Redesigning an antibody against a minor tail protein

The target is a minor tail protein, or possibly one domain of it: MENTEETLFLVGDEVEVVWSDSMRIEWIGFRATVMPWPEGEEQYEDGLLQNWLKPAYNRPDGFGMSEFMWPTKNLIKVG

The starting antibody Fv, numbered sequentially along each chain, is: VH: QVQLLESGAVLARPGTSVKISCKASGFRIYFYPIHWVKQRPGQGLEWIGGNLASDDKTMYDPKFQGRVTITADTSTSTVFMELSSLRSEDTAVYYCARRDMSSFDYWGQGTLVTVSS VL: DIQMTQSPSSLSASVGDRVTITCKASQDISNVLSWYQQKPEKAPKSLIYYTNHLADGVPSRFSGSGSGTDYTLTISSLQPEDFATYYCLQLYGSPYTFGGGTKVEIK

Computed backbone of the complex, before any changes:
């Protein structure tokens, strides 16, 4: 079975959430900026390459929304 | 499987402190805030505070500010809540819960703290 | 602080009944409202997030609605396993606040 290469987003890229693997579908269409991945943390979860994202929109409470993790396969580059 | 496992029940005297642990499995606490919720016997749910280890960001309800400390150890996937200067009204079950953007989607089993004079 | 007023505080119902529980926020919480079910001596269980999205494994007889300050949990046909206490929670603004709870009892 051949390995496939995944598209990498660069820090500062603008992305859009196009899918959710969970029931949290209210985030589809959300815009975000790719942030540096935390040093020392593995960037794969369940075999999926993850991205650390900062939302393009302010939420009234940024505690759980200031930055979040999302898999590459569920994002597209915009702009 | 996402799970939160809390430490066992505690019997404490007034004026002492208690430290409760919440061990996470199936996810990394670096990326998900862990919150603490109090429930007195026969009463409703009350938010205490929360921590996001990635930002070292901690928030507390002002009612608990100064008596509660929430910390995390990412190397052991464990979040702690320490409550000091215990009073009889601190007798309650204390839950840890994972915040997933718009909800608390997974909860620990609860830790009963009993404060007796 | 955002106050959550949940009503009724208790209700008695029969299996098959339609049950409606409401939460009113003291200010607009922009749909950042979730619902939880709690049975005696058990941890709360997530039912509904972001006003109207069912949590994983929750039966379709549960539904949520609302906007702004007014939110509703509905059980379309009450089942024996639904006798429990229900809480709403706003995660819009710190300090986060629960409604006072609604105990649903068998008639």
């Amino acid at each position: 079975m051949e390995n496939t290469e995944e598209t990498l987003f660069l820090v500062g890229d603008e992305v859009e959430v196009v899918w959710s693997d969970s029931m949290r579908i209210e985030w589809i269409g959300f815009r975000a900026t790719v942030m540096p991945w935390p040093e020392g943390e593995e960037q794969y979860e369940d075999g999926l390459l993850q991205n650390w994202l900062k939302p393009a929109y302010n939420r009234p409470d940024g505690f759980g929304m200031s930055e979040f993790m999302w898999p590459t396969k569920n994002l597209i580059k915009v702009g | 499987q996402v799970q939160l496992l809390e430490s066992g029940a505690v019997l404490a005297r007034p004026g002492t402190s208690v430290k409760i642990s919440c061990k996470a499995s199936g996810f990394r606490i670096y990326f998900y805030p862990i919150h603490w919720v109090k429930q007195r016997p026969g009463q409703g749910l009350e938010w205490i505070g929360g921590n996001l280890a990635s930002d070292d960001k901690t928030m507390y309800d002002p009612k608990f500010q100064g008596r509660v400390t929430i910390t995390a150890d990412t190397s052991t996937s464990t979040v702690f809540m320490e409550l000091s200067s215990l009073r009889s009204e601190d007798t309650a079950v204390y839950y840890c819960a994972r915040r997933d953007m718009s909800s608390f989607d997974y909860w620990g089993q609860g830790t009963l703290v009993t404060v007796s004079s | 602080d955002i106050q959550m007023t949940q009503s009724p505080s208790s209700l008695s119902a029969s299996v098959g009944d339609r049950v409606t529980i409401t939460c009113k926020a003291s200010q607009d919480i922009s749909n950042v409202l979730s619902w939880y079910q709690q049975k005696p001596e058990k941890a709360p269980k997530s039912l509904i997030y972001y006003t109207n999205h069912l949590a994983d494994g929750v039966p379709s007889r549960f539904s949520g609605s609302g906007s702004g300050t007014d939110y509703t949990l509905t059980i379309s046909s009450l089942q024996p396993e639904d006798f429990a206490t229900y809480y709403c929670l706003q995660l819009y603004g710190s300090p986060y606040t629960f409604g006072g709870g609604t105990k649903v009892e068998i008639k």

All structures and substitution effects here are inferred by computation, not measured.

How does light Y49H affect the bound state? Tyr49 is a framework residue, and its contacts are unknown because the starting design has no reliable pose. Predicted stability stays about the same. The pose is just as uncertain with the smaller, more polar histidine, and the starting design remains the baseline, the design to beat.

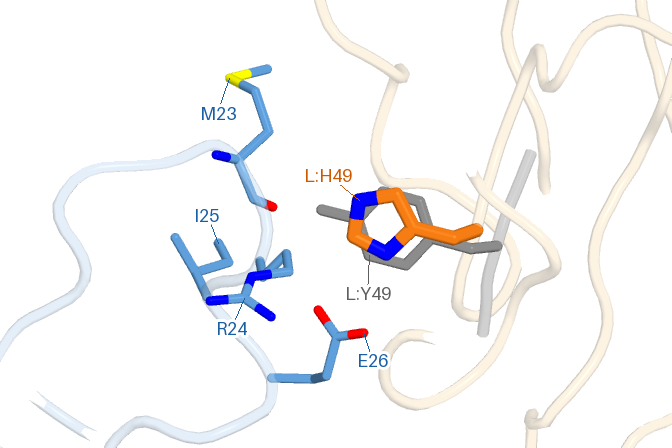
Light Y49H with target Met23, Arg24, Ile25 and Glu26, showing the old side chain in gray, the new one in orange and target residues in blue. Throughout, dashed lines are the polar contacts of just the one model drawn; some don't hold up in repeat predictions, and the text doesn't count them.

How does heavy R28T alter recognition of the target? Arg28 sits in CDR-H1, with no partners that can be assigned. Predicted recognition worsens, so arginine stays. The variant has no dependable pose either, but losing a long, positive side chain could plausibly matter against this acidic target.

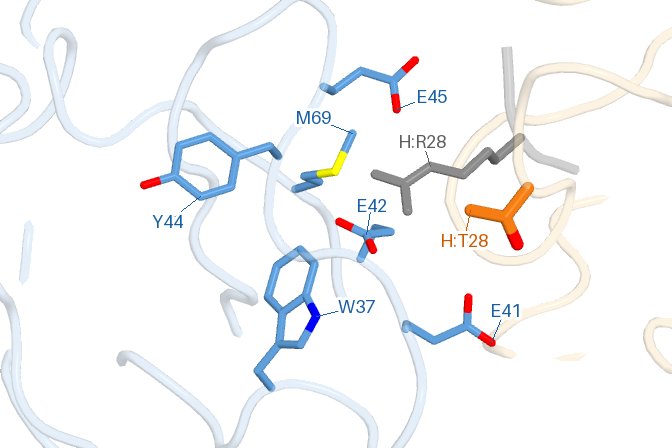
Heavy R28T with target Glu41, Glu42, Tyr44 and Glu45.

Is light L91I likely to hurt the interaction? Leu91 lies in CDR-L3, its contacts also unresolved. No, the predicted interaction barely changes. Isoleucine offers similar hydrophobic bulk, the pose remains unsettled, and the baseline keeps leucine.

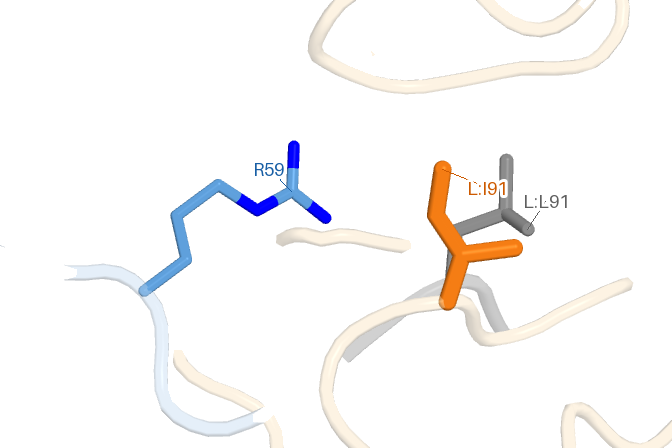
Light L91I with target Arg59.

What does heavy Y32L do to the bound state? Tyr32 is an aromatic residue of CDR-H1, still without known partners. The complex is predicted to be less stable, and the substitution is dropped. With no trustworthy pose on either side, contacts cannot say why.

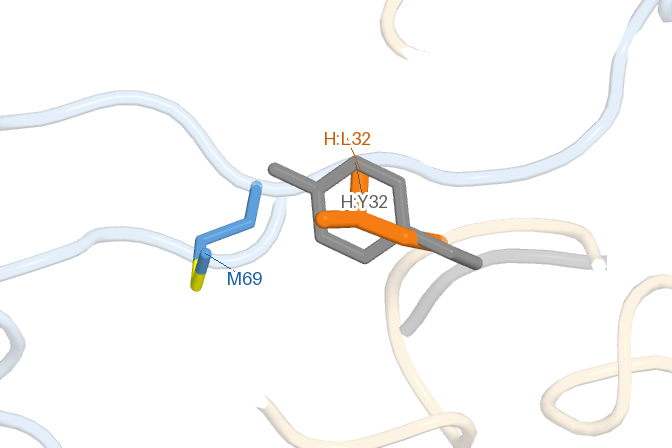
Heavy Y32L with target Met69.

How does recognition respond to heavy F31V? Phe31 is next door in the same loop, and equally hard to place. Predicted recognition declines, so phenylalanine stays. The pose is still uncertain, though valine may simply offer too little surface to replace a ring.

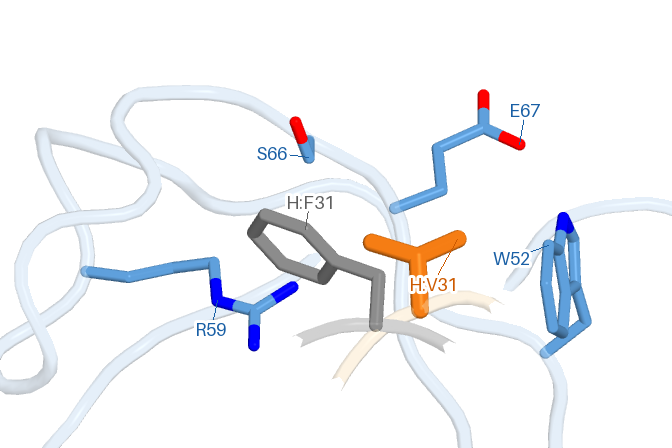
Heavy F31V, with the old binder laid onto the new pose, and target Trp52, Arg59, Ser66 and Glu67.

Would heavy S103A harm the interaction? Ser103 belongs to CDR-H3 and has no established contacts. No, it is predicted to help, and this variant becomes the baseline. A credible pose now emerges, with Ala103 just grazing target Met23. So light a contact hardly explains the gain; removing the hydroxyl may instead favor a loop shape that fits the target.

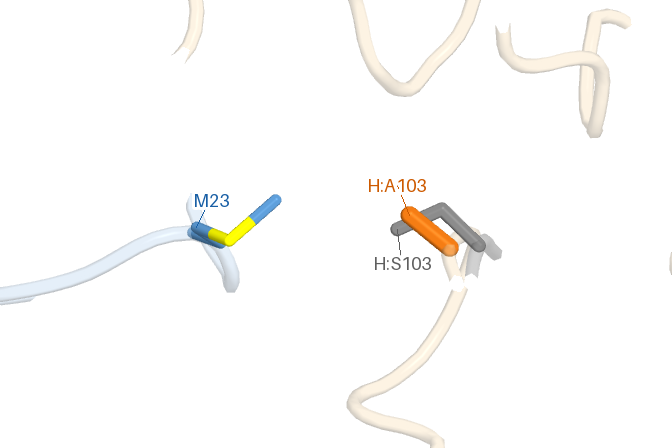
Heavy S103A with target Met23.

What is the impact of heavy Y30F on the bound state? Tyr30, in CDR-H1, rests against target Pro38 and Glu41. Predicted stability is essentially unaltered. Phe30 keeps both partners, suggesting that the hydroxyl is dispensable. Heavy Tyr32 and Asp100 pick up contact with target Arg24, but the baseline does not change.

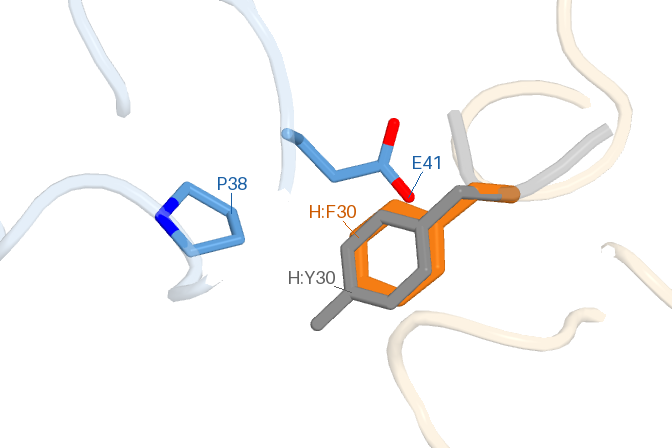
Heavy Y30F with target Pro38 and Glu41.

How does heavy R28D change recognition? In the baseline, Arg28 forms a salt bridge with target Glu41 and hydrogen bonds to the backbone of target Glu42 and Tyr44. Predicted recognition becomes far worse, and the variant is discarded. No reliable pose survives. Aspartate probably removes those bonds and adds repulsion from the glutamates, which also fits the milder loss with neutral threonine.

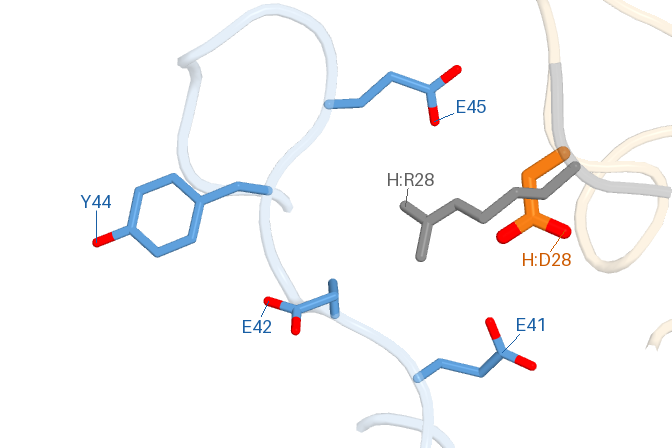
Heavy R28D, with the variant laid onto the earlier design's pose, and target Glu41, Glu42, Tyr44 and Glu45.

Is heavy M101G likely to weaken the interaction? Met101, in CDR-H3, lies against target Arg24, Glu26, Trp27 and Phe68. No, the predicted interaction improves, giving a new baseline. Gly101 only brushes target Met23, Arg24 and Glu26, but contacts form elsewhere. Heavy Pro33 meets target Phe63, heavy Lys57 hydrogen bonds to the backbone of target Gly62, and heavy Asp100 bonds to target Ser22. Methionine's bulk may have kept the surrounding loops from settling in.

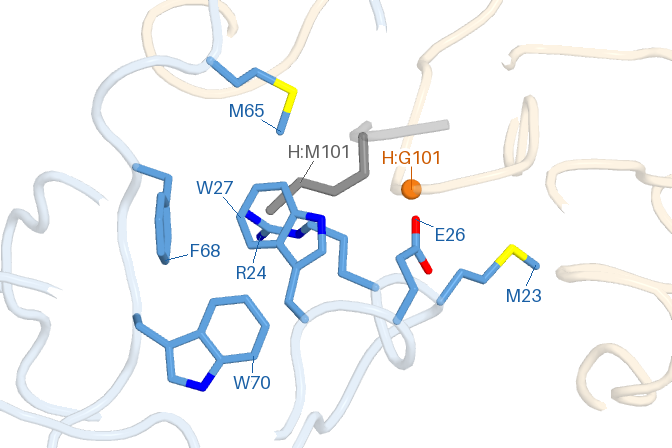
Heavy M101G with target Met23, Arg24, Glu26, Trp27 and Phe68.

How does heavy Y30F+L52M+R99Q affect the bound state? Tyr30 touches target Pro38 and Glu41, Leu52 in CDR-H2 touches target Phe63 and Met65, and Arg99 in CDR-H3 makes a salt bridge with target Asp61. The complex is predicted to be more stable, and all three are carried forward.

Phe30 keeps its partners, Met52 contacts target Phe63 and Phe68, and Gln99 makes only glancing contact with target Arg24 and Phe63. The salt bridge disappears, as does the bond from heavy Lys57 to target Gly62. These contacts do not explain the gain, and no single substitution can take the credit.

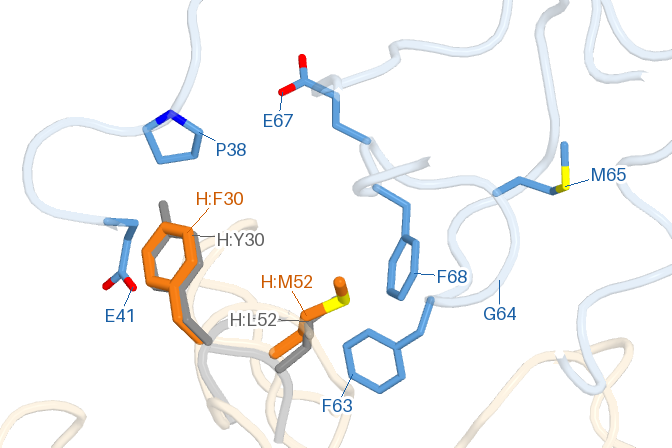
Heavy L52M and Y30F with target Pro38, Glu41, Phe63, Met65 and Phe68.

What does heavy G101K do to recognition? Gly101 sits at the edge of contact with target Met23, Arg24 and Glu26. Predicted recognition deteriorates sharply, so glycine stays. The variant has no dependable pose. Since glycine also beat methionine, the likeliest reading is that a long side chain does not fit, and lysine may add repulsion from target Arg24.

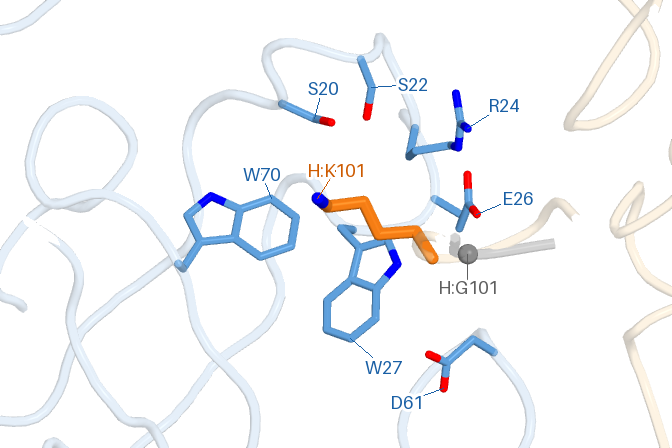
Heavy G101K with target Ser22, Arg24, Glu26, Trp27 and Asp61.

Could heavy N51P hurt the interaction? Asn51, in CDR-H2, makes only faint contact with target Phe63. Yes, it is predicted to hurt, and is not kept. Pro51 has no consistent partner and the pose shifts. Heavy Phe31 and Pro33 reach target Pro38 and Met65 respectively, but heavy Pro33, His35 and Met52 all lose target Phe63. Proline's rigid backbone may distort the site that holds this ring.

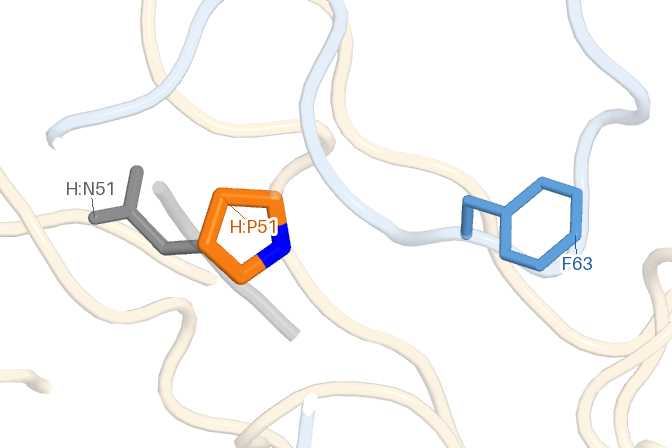
Heavy N51P with target Phe63.

How does the bound state respond to heavy M52L? Met52 lies against target Phe63 and Phe68, and this substitution restores the original residue. Predicted stability rises, making this the baseline. Leu52 keeps only target Phe63. Heavy Lys57 regains its bond to the target's Gly62 backbone and light Tyr96 settles against that glycine, while heavy Asp100 loses a bond to the target's Met23 backbone. Compact, branched leucine may seat Phe63 better. The earlier joint gain therefore probably came despite L52M.

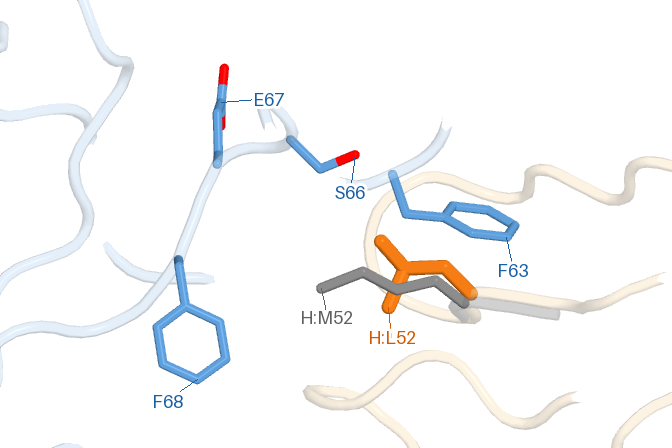
Heavy M52L with target Phe63 and Phe68.

How does heavy Y32Q alter recognition? Tyr32 now rests on target Phe68 and Met69. Predicted recognition improves, and the substitution joins the baseline. Gln32 has no lasting target contact, but heavy Asp100 regains its bond to the target's Met23 backbone, and the backbone of heavy Ser102 bonds to target Glu26. Heavy Lys57 switches its backbone partner from target Gly62 to Phe63, while light Tyr92 and Tyr96 lose their packing on target Arg59 and Gly62 respectively.

The benefit seems indirect. Leucine fared worse than tyrosine on the starting design, so shrinking the residue may not be enough; polarity or the changed surroundings could matter.

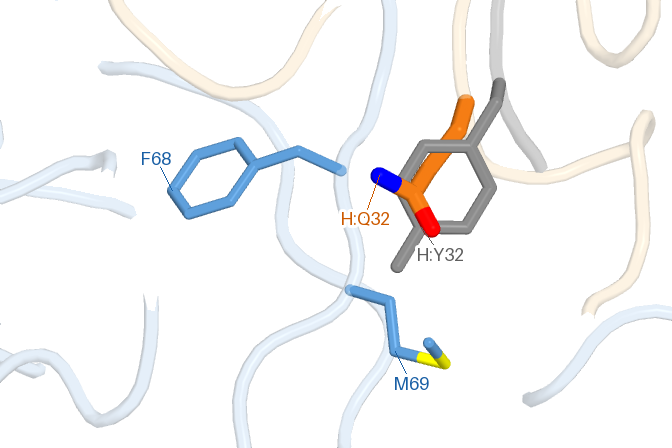
Heavy Y32Q with target Phe68 and Met69.

Is heavy F31L likely to damage the interaction? Phe31 nestles among target Trp37, Glu41, Trp52 and Met69. Yes, the predicted interaction suffers badly, and phenylalanine stays. Leu31 reaches only target Trp52 and Met69. Hydrogen bonds also vanish from heavy Lys57 and light Tyr96 to the backbone of target Phe63 and Asp61 respectively. Together with the valine result, this suggests that the site needs a broad aromatic ring.

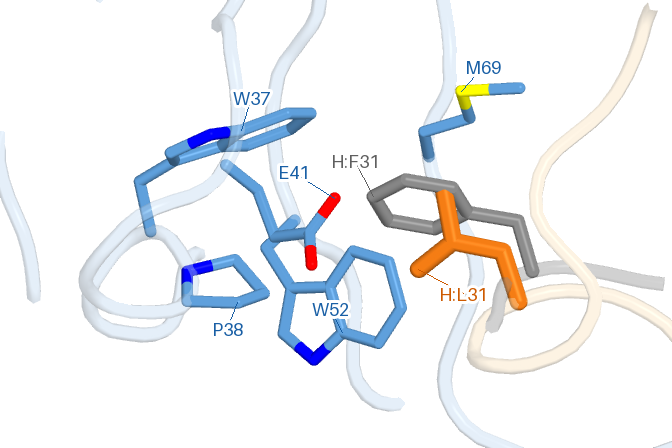
Heavy F31L with target Trp37, Glu41, Trp52 and Met69.

The best design carries heavy Y30F+Y32Q+R99Q+M101G+S103A and an unchanged light chain. It is predicted to bind far better than the start, with a confidently modelled interface. Its sequence is: VH: QVQLLESGAVLARPGTSVKISCKASGFRIFFQPIHWVKQRPGQGLEWIGGNLASDDKTMYDPKFQGRVTITADTSTSTVFMELSSLRSEDTAVYYCARQDGSAFDYWGQGTLVTVSS VL: DIQMTQSPSSLSASVGDRVTITCKASQDISNVLSWYQQKPEKAPKSLIYYTNHLADGVPSRFSGSGSGTDYTLTISSLQPEDFATYYCLQLYGSPYTFGGGTKVEIK

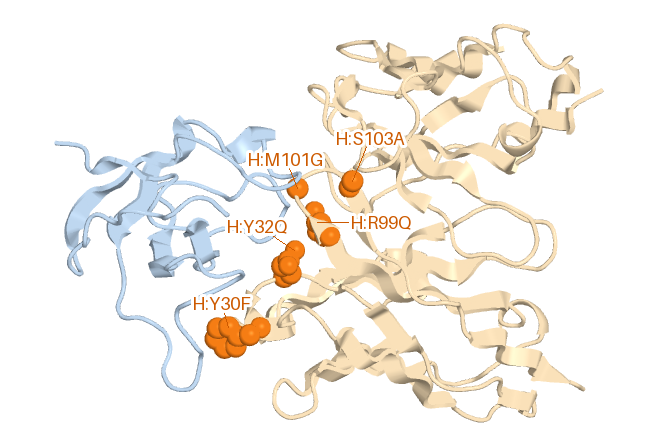
The whole final complex, with the target in pale blue, the binder in pale orange and side chains that differ from the start as orange spheres.

What does this target want from a binder? The predictions favor arginine at heavy 28, pairing with target Glu41 and Glu45, and aromatic rings at heavy 30 and 31, against the patch formed by target Trp37, Pro38, Trp52 and Met69. They also favor a snug site for target Phe63, built from heavy Pro33, His35, Leu52, Lys57 and Met59.

In CDR-H3, glycine at heavy 101 and alanine at heavy 103 do best, while heavy Asp100 bonds to target Ser22, Met23 and Arg24. Glutamine suits heavy 32 and is at least tolerated at heavy 99. Light Tyr49, Tyr50 and His53 cover target Ile25, and light Tyr96 bonds to the target's Asp61 backbone, though these roles rest on modelled contacts alone.

The predictions argue against removing or reversing the charge at heavy 28, smaller aliphatic residues at heavy 31, proline at heavy 51, methionine at heavy 52 and long side chains at heavy 101.